# Side-chain swaps in a minibinder for a Gordonia sortase

A cysteine is the signature residue of this site on a sortase family protein from Gordonia. Sortases use such a cysteine to cut protein substrates and join them to new partners.

Target sequence: MATEAAAPVELTARGGRAHVDPVATDAGGALIPPTSVARLGWWVDSALPGSGRGTVVITGHIDDSTQGTGFAARFAGMRPGERVTVTTAGGGPVDYRITRVDETDKASGEGSGGLPVAELNRQDGVETLALVTCGGPFIGPPLGYRDNIIAWATRA

Starting minibinder, 64 residues: MKIDREYLRMGLAGFREIMTEEQFEENLDILEKYTDEERRVVIIVGQEMLKDGRSFDFFFYLRK

Modelled complex:
Amino acid sequence: MATEAAAPVELTARGGRAHVDPVATDAGGALIPPTSVARLGWWVDSALPGSGRGTVVITGHIDDSTQGTGFAARFAGMRPGERVTVTTAGGGPVDYRITRVDETDKASGEGSGGLPVAELNRQDGVETLALVTCGGPFIGPPLGYRDNIIAWATRA
Amino acid sequence: MKIDREYLRMGLAGFREIMTEEQFEENLDILEKYTDEERRVVIIVGQEMLKDGRSFDFFFYLRK
């Protein structure tokens, strides 16, 4: 009975903290982070931090032309072994360690901007944290940045 | 539909004024490779973000 699984409310990593808001896919299936680059979004259909299973998906904007650099800009530079802490609505910290960081080109022929949709939707297996943002060169709307970045972590 | 690029160019016209011609053509090149449904989602969400003045830094689809 260590930590009860609950929605995340804050994430701490790389010397910074960010509020985490719930986010849902829109009617077309797109997941969009909160408008503020200082905030992150937890995909409400993804797994709960602390549940012991599934993929917890947290997203954020890498930057914005008027707001500047976002919290998620940290994701690309994370390295295996780095600690990430998610504070939940249940009050407990849930600790993770980065295992790898992937960068995929939106031009890949696999759909979904090259994202591993099945793994991001996974509800069973080892509890995993996926920190998702953009990367690579900015190529303008509607695609924005050319790549997606996922920093992966498992329970510490 | 067999004519993808000119039709796609028309669908992206609203974004053209806020990017370089090189950026516009790169979006076309990439989106030509998508399915019709993926292109529709990207364009619709992009139009919504344009109306809201929101960032175009991050976009992906998670729906099966």

Nothing here is measured in the laboratory; structures and binding effects alike are computational predictions. Each mutant is made from the best design so far, called the reference, and compared with it. All swaps are in the binder.

## Methionine 19 to tyrosine

Can this mutant out-bind the starting design? No, it is predicted to fall short, and the swap is dropped. The binder's loop residue Met19 rests against target Pro141. A stiff aromatic ring may fit there less easily, but the mutant yields no reliable model of the complex to check.

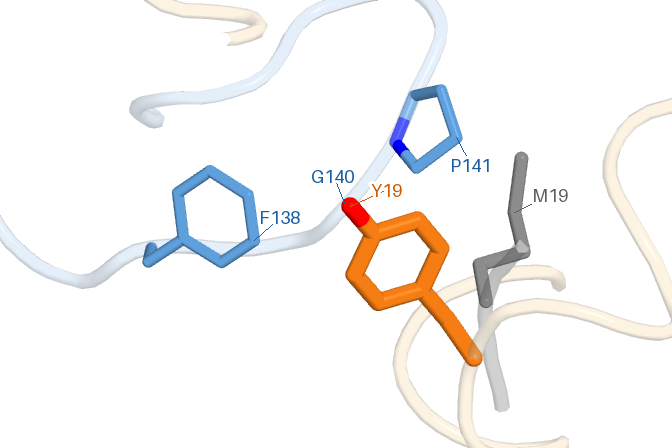
Methionine 19 to tyrosine near target Phe138, Gly140 and Pro141, with the old side chain gray, the new one orange and target residues blue. Dashes in these pictures mark polar contacts in a single prediction; a bond that most other predictions lack is treated as absent in the text.

## Tyrosine 34 to methionine

Does this swap make the binder less effective? Yes, predicted binding weakens, so the reference stands. In a binder loop, Tyr34 hydrogen-bonds to the backbone of target Lys106 and leans on Leu143. Methionine lacks the hydroxyl for that bond, a possible explanation, though the mutant's placement is uncertain.

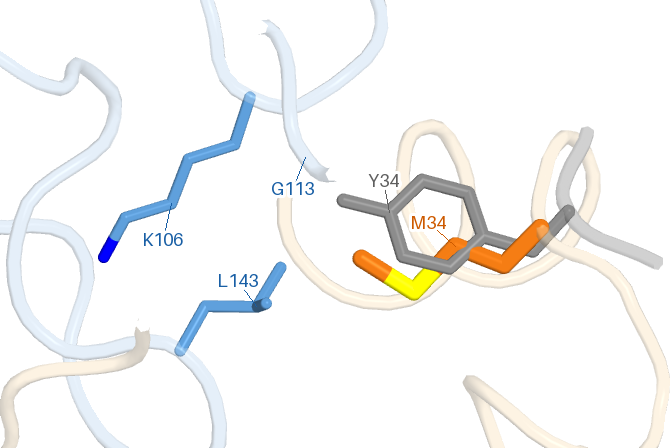
Tyrosine 34 to methionine, with target Lys106, Gly113 and Leu143.

## Asparagine 27 to phenylalanine, phenylalanine 58 to leucine, leucine 62 to tryptophan

Where does this mutant rank in predicted binding? Far below the reference, which stays. Asn27, in the binder's second helix, hydrogen-bonds to the target backbone at Ile139, Gly140 and Leu143. In the binder's tail, Phe58 meets target Pro33, Thr133 and Cys134, while Leu62 meets target Leu31, Trp43 and Leu120.

A phenylalanine side chain cannot supply asparagine's bonds, and tryptophan may crowd leucine's space. With no dependable structure for the mutant, neither idea can be checked, and no single swap can be blamed.

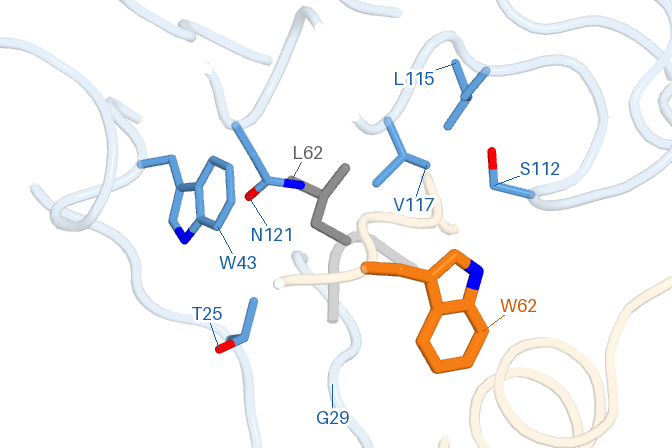
Leucine 62 to tryptophan, with target Gly29, Trp43, Leu115 and Val117.

## Isoleucine 44 to arginine

Does this swap affect binding? It seems to: predicted binding improves, and the mutant becomes the reference. Ile44, in the binder's third helix, has no lasting contact with the target. Arg44 forms a salt bridge with target Asp26, so the gain probably comes from a long, positive side chain reaching a negative charge that isoleucine cannot use.

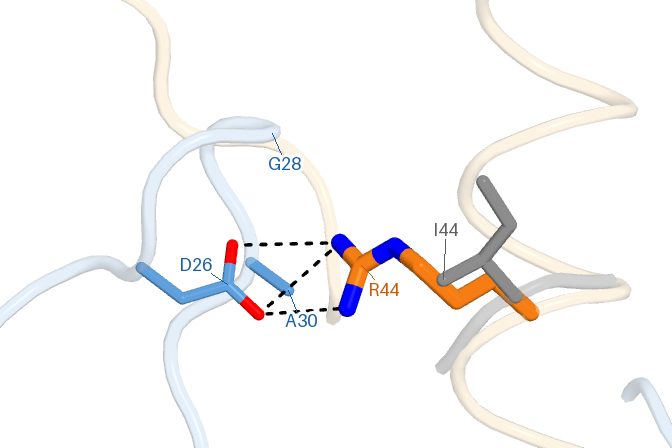
Isoleucine 44 to arginine, with target Asp26, Gly28 and Ala30.

## Aspartate 57 to glutamine, phenylalanine 58 to asparagine

What happens when these swaps go in together? Predicted binding increases, and both are carried forward. The binder's Asp57 hydrogen-bonds to target His61 but lies close to the like charge of Asp63. Neutral Gln57 lies against His61 and bonds to target Asp64 and the Thr35 backbone.

Next along the tail, Phe58 only grazes the target in the reference, whereas Asn58 settles against target Cys134 and Tyr145 and bonds through its backbone to His61. Less repulsion and a closer fit may both help, but their shares cannot be separated.

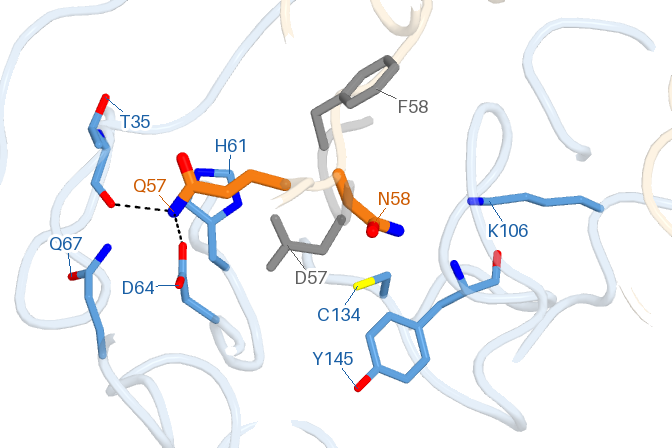
Aspartate 57 to glutamine and phenylalanine 58 to asparagine, the old binder laid onto the new pose, with target Thr35, His61, Asp64, Cys134 and Tyr145.

## Leucine 31 to isoleucine, arginine 44 to lysine, phenylalanine 60 to threonine

Would this mutant bind any differently? Yes, far more weakly by prediction, and it is discarded. In the reference, binder Leu31 touches target Leu143, and Arg44 holds its salt bridge. Binder Phe60 nestles among target Pro33, Thr59, Leu115, Val132, Thr133 and Asn148. Small, polar threonine would probably underfill that largely nonpolar pocket, but the mutant cannot be placed reliably, and the other swaps may contribute.

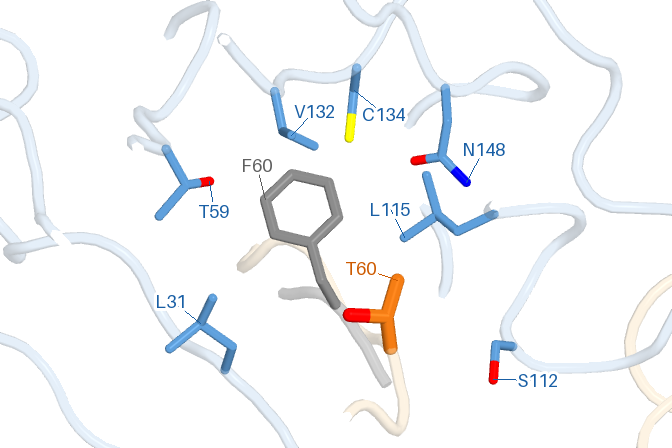
Phenylalanine 60 to threonine, with target Thr59, Leu115, Val132 and Asn148.

## Leucine 62 to isoleucine

Can this mutant out-bind the reference? No, the prediction is a tie, so leucine stays. Both isomers in the binder's tail touch target Leu31 and Trp43 and pair backbone to backbone with Gly29. Isoleucine adds contact with target Leu120, while binder Tyr61 loses its bond to target Ser112. This hydrophobic patch appears to accept either shape.

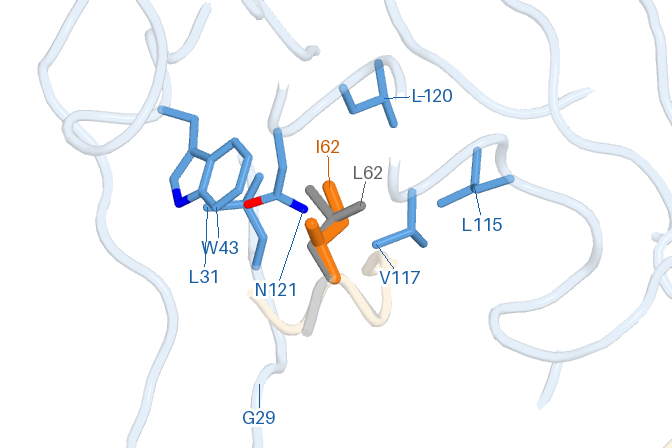
Leucine 62 to isoleucine, with target Gly29, Leu31, Trp43 and Leu120.

## Tyrosine 34 to methionine, methionine 49 to leucine, phenylalanine 56 to histidine

Do these swaps make the binder less effective? No, it is predicted to bind better, and all three enter the reference. Binder Phe56 lies along the target loop from Pro141 to Gly144. His56 instead hydrogen-bonds to target Asp63 and Tyr145, using ring nitrogens that phenylalanine lacks. Nearby, binder Gln57 gains a bond to target His61, and binder Asn58 gains one to the target's Leu143 backbone.

Met34 only brushes target Leu143, and Leu49 gives up methionine's contact with target Ile32. Since the swap at 34 fared worse alone in the starting design, histidine is a plausible source of the gain, though no mutant isolates it.

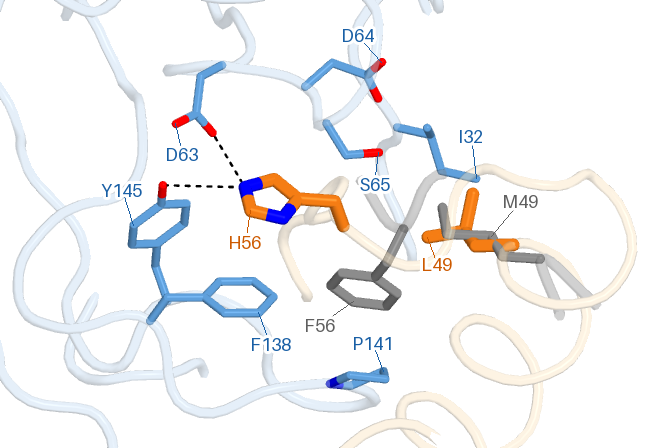
Phenylalanine 56 to histidine and methionine 49 to leucine, with target Ile32, Asp63, Pro141 and Tyr145.

## Asparagine 58 to leucine, arginine 63 to valine

How does this mutant rank? Far below the reference in predicted binding, so neither swap is kept. Binder Asn58 bonds to the backbone of target Leu143 and Tyr145 and sits against Cys134. Leucine, similar in size but nonpolar, makes no stable contact. Binder position 63 hardly engages the target in either form, which makes the lost asparagine the likelier cause.

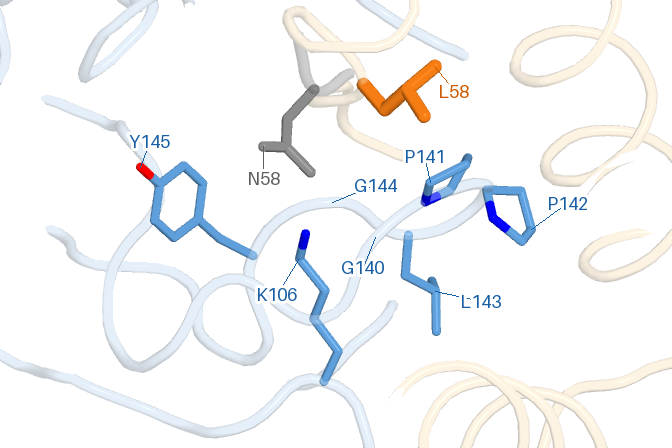
Asparagine 58 to leucine, with target Lys106 and the loop from Gly140 to Tyr145.

## Asparagine 27 to glycine, glutamine 57 to arginine, arginine 63 to methionine

Do these swaps affect binding? They seem to: predicted binding weakens sharply, and the reference stands. Glycine removes the binder side chain that grips the target backbone at Ile139, Gly140 and Leu143. Arginine may be too long to reproduce Gln57's bonds to target Thr35, His61 and Asp64. Both are inferences from the reference, as the mutant gives no trustworthy complex.

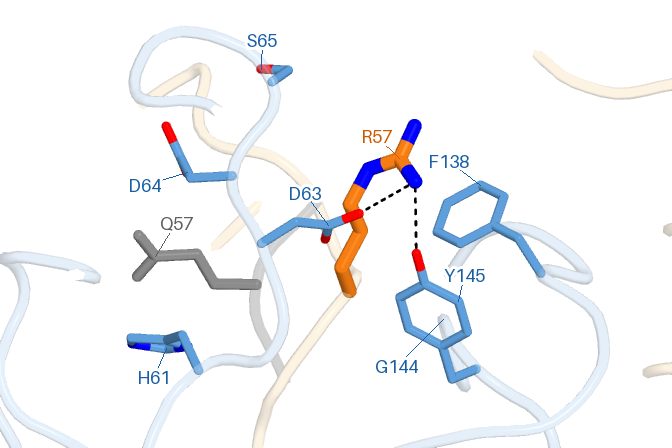
Glutamine 57 to arginine, with target His61, Asp63, Asp64 and Tyr145.

## Phenylalanine 15 to isoleucine, asparagine 27 to glutamine, asparagine 58 to serine

What happens with these three swaps? Predicted binding decreases, and none is kept. In the binder's first helix, Ile15 retains phenylalanine's contact with target Pro141 but loses Pro142. Gln27, still an amide, preserves the bonds to the target backbone. Ser58 stays beside target Cys134 and bonds through its backbone to His61, but no longer to Leu143 or Tyr145. A looser hold on that target loop may explain the decline.

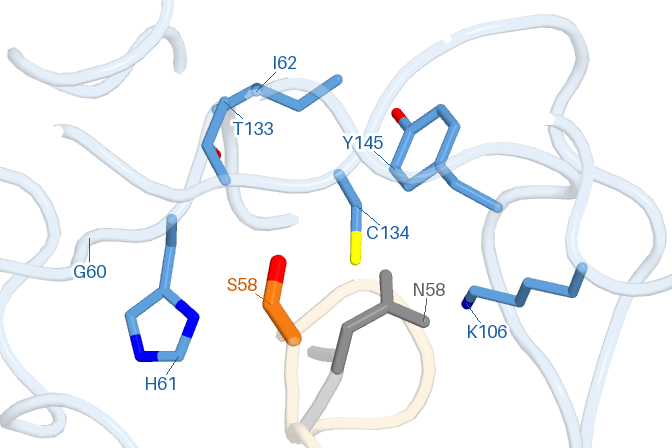
Asparagine 58 to serine, with target His61, Cys134 and Tyr145.

## Glutamate 26 to asparagine

Would this mutant bind any differently? Yes, it is predicted to bind far more weakly, so glutamate stays. Either residue, in the binder's second helix, touches target Ile139. Elsewhere, binder Met19 loses contact with target Gly140, and Asn58 loses its bond to target Tyr145. These modest shifts do not readily explain so large a drop.

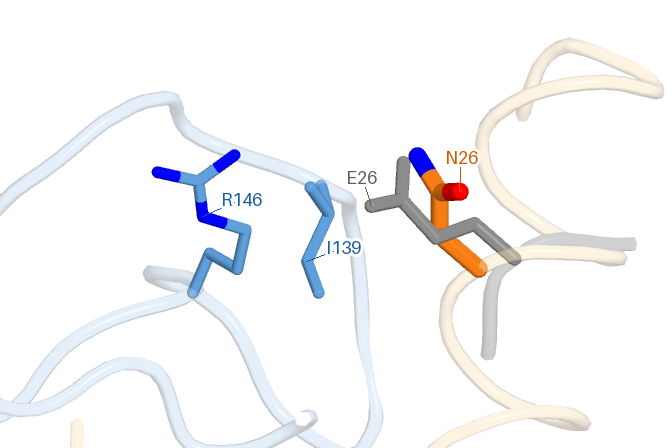
Glutamate 26 to asparagine, with target Ile139 and Arg146.

## Asparagine 27 to threonine, leucine 31 to asparagine, methionine 34 to glutamine

Can this mutant out-bind the reference? No, it falls far short in the prediction and is set aside. Binder Thr27 merely skims target Pro141, with none of asparagine's bonds to the backbone. Binder positions 31 and 34 make only glancing contact before and after. Threonine's shorter reach is the likeliest problem, although it is not tested alone.

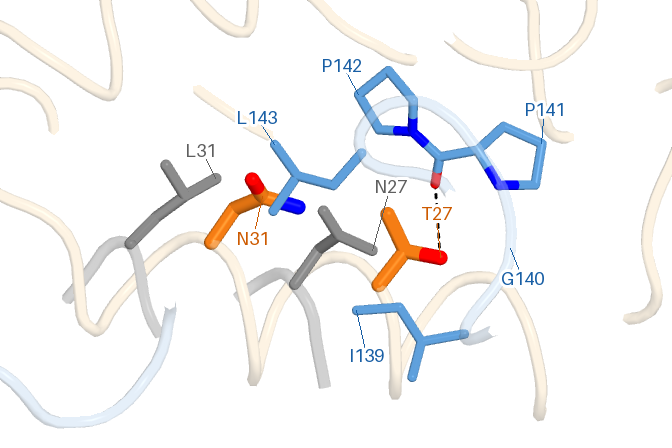
Asparagine 27 to threonine and leucine 31 to asparagine, with the target loop from Ile139 to Leu143.

## Methionine 19 to serine

Does this swap make the binder less effective? No, predicted binding is about equal, and the reference is unchanged. Serine gives up most of methionine's contact with target Gly140 and Pro141, but binder Gln23 and Asn27 pick up contacts there, perhaps compensating. Position 19 seems to tolerate a small residue better than bulky tyrosine.

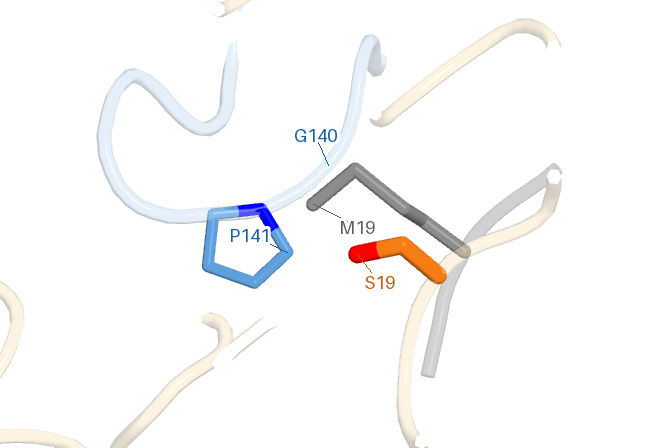
Methionine 19 to serine, with target Gly140 and Pro141.

## Arginine 54 to serine

Where does this mutant rank? Far below the reference in computed binding, so arginine stays. The binder's Arg54 lies against target Thr35 and hydrogen-bonds to it. Serine bonds to target Asp64 instead, while binder Gln57 loses its bond to target His61, and Asn58 its bonds to target Leu143 and Tyr145. Arginine may therefore help position the tail beyond it.

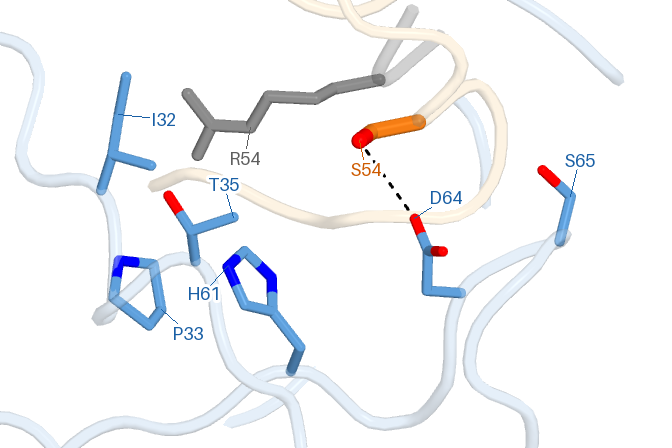
Arginine 54 to serine, with target Thr35, His61 and Asp64.

## Glutamate 26 to glutamine

Does this swap affect binding? It seems to: predicted binding weakens, and the swap is dropped. Contact with target Ile139 persists, so the contacts offer no explanation. Both amides tried here remove a negative charge, suggesting that the charge matters. Glutamine may cost less than asparagine because it preserves the length.

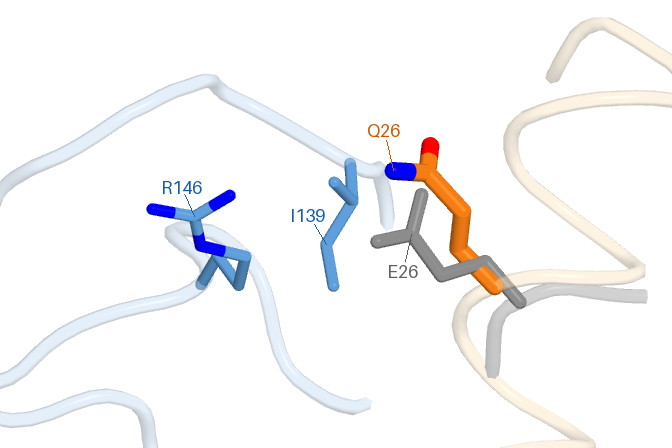
Glutamate 26 to glutamine, with target Ile139 and Arg146.

## Phenylalanine 15 to isoleucine, glutamine 57 to histidine, lysine 64 to serine

What happens when these swaps are combined? Predicted binding decreases steeply, and the reference holds. His57 keeps glutamine's bond to target His61 but loses those to Thr35 and Asp64, and binder Arg54 also loses its bond to Thr35. Ile15 again misses target Pro142, while Ser64 gives up only faint contacts. A rigid ring at 57 may bridge its partners poorly, though the blame could be shared.

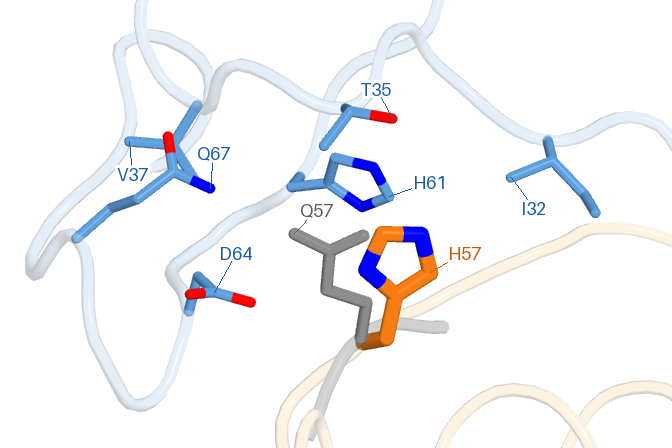
Glutamine 57 to histidine, with target Thr35, His61 and Asp64.

## Methionine 19 to serine, leucine 62 to isoleucine

Would this mutant bind any differently? Essentially no, by prediction, so neither swap is adopted. Ser19 again loosens contact with target Gly140 and Pro141. Ile62 keeps target Gly29, Leu31 and Trp43, trading Thr25 for Leu120 and Asn121. Swaps that are neutral separately appear neutral together here.

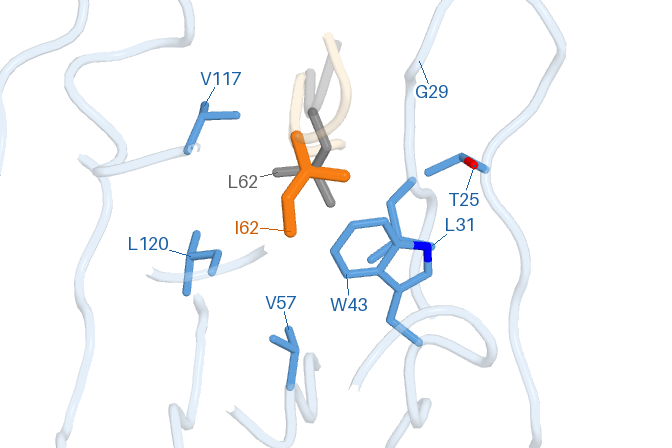
Leucine 62 to isoleucine, with target Thr25, Leu31, Trp43 and Leu120.

## The resulting design

The best design carries isoleucine 44 to arginine, aspartate 57 to glutamine, phenylalanine 58 to asparagine, tyrosine 34 to methionine, methionine 49 to leucine and phenylalanine 56 to histidine. It is predicted to bind far better than the start, with a confidently modelled interface.

Final sequence: MKIDREYLRMGLAGFREIMTEEQFEENLDILEKMTDEERRVVIRVGQELLKDGRSHQNFFYLRK

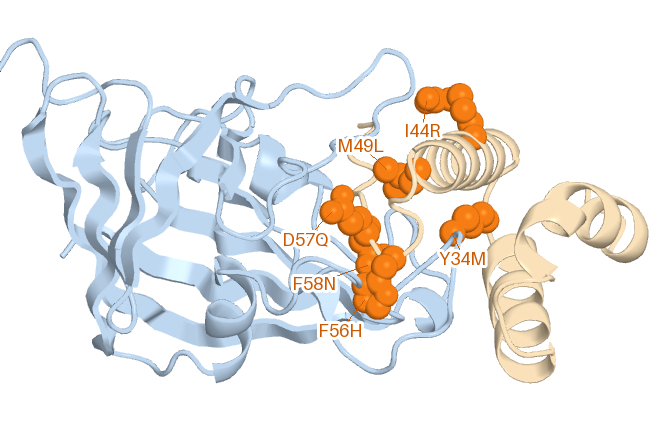
The final complex, with the target pale blue, the binder pale orange and side chains that differ from the start as orange spheres.

## What this target wants

The predictions favor a binder tail that is polar near target His61 and Cys134. Arg54, His56, Gln57 and Asn58 supply its hydrogen bonds. Farther along, the modelled tail turns hydrophobic: Phe60 fills the pocket by target Leu115 and Val132, and either leucine or isoleucine at 62 covers target Trp43.

On the binder's helices, the predictions favor arginine at 44 opposite target Asp26, glutamate at 26, and asparagine at 27 to bond with the target backbone at Ile139, Gly140 and Leu143. Binder Phe15 covers that loop's prolines.

They disfavor tyrosine at 19, neutral amides at 26 and serine at 54. Less certainly, because these swaps come in combinations, they argue against losing the amide at 27, a negative charge at 57, a nonpolar side chain at 58 and a small one at 60.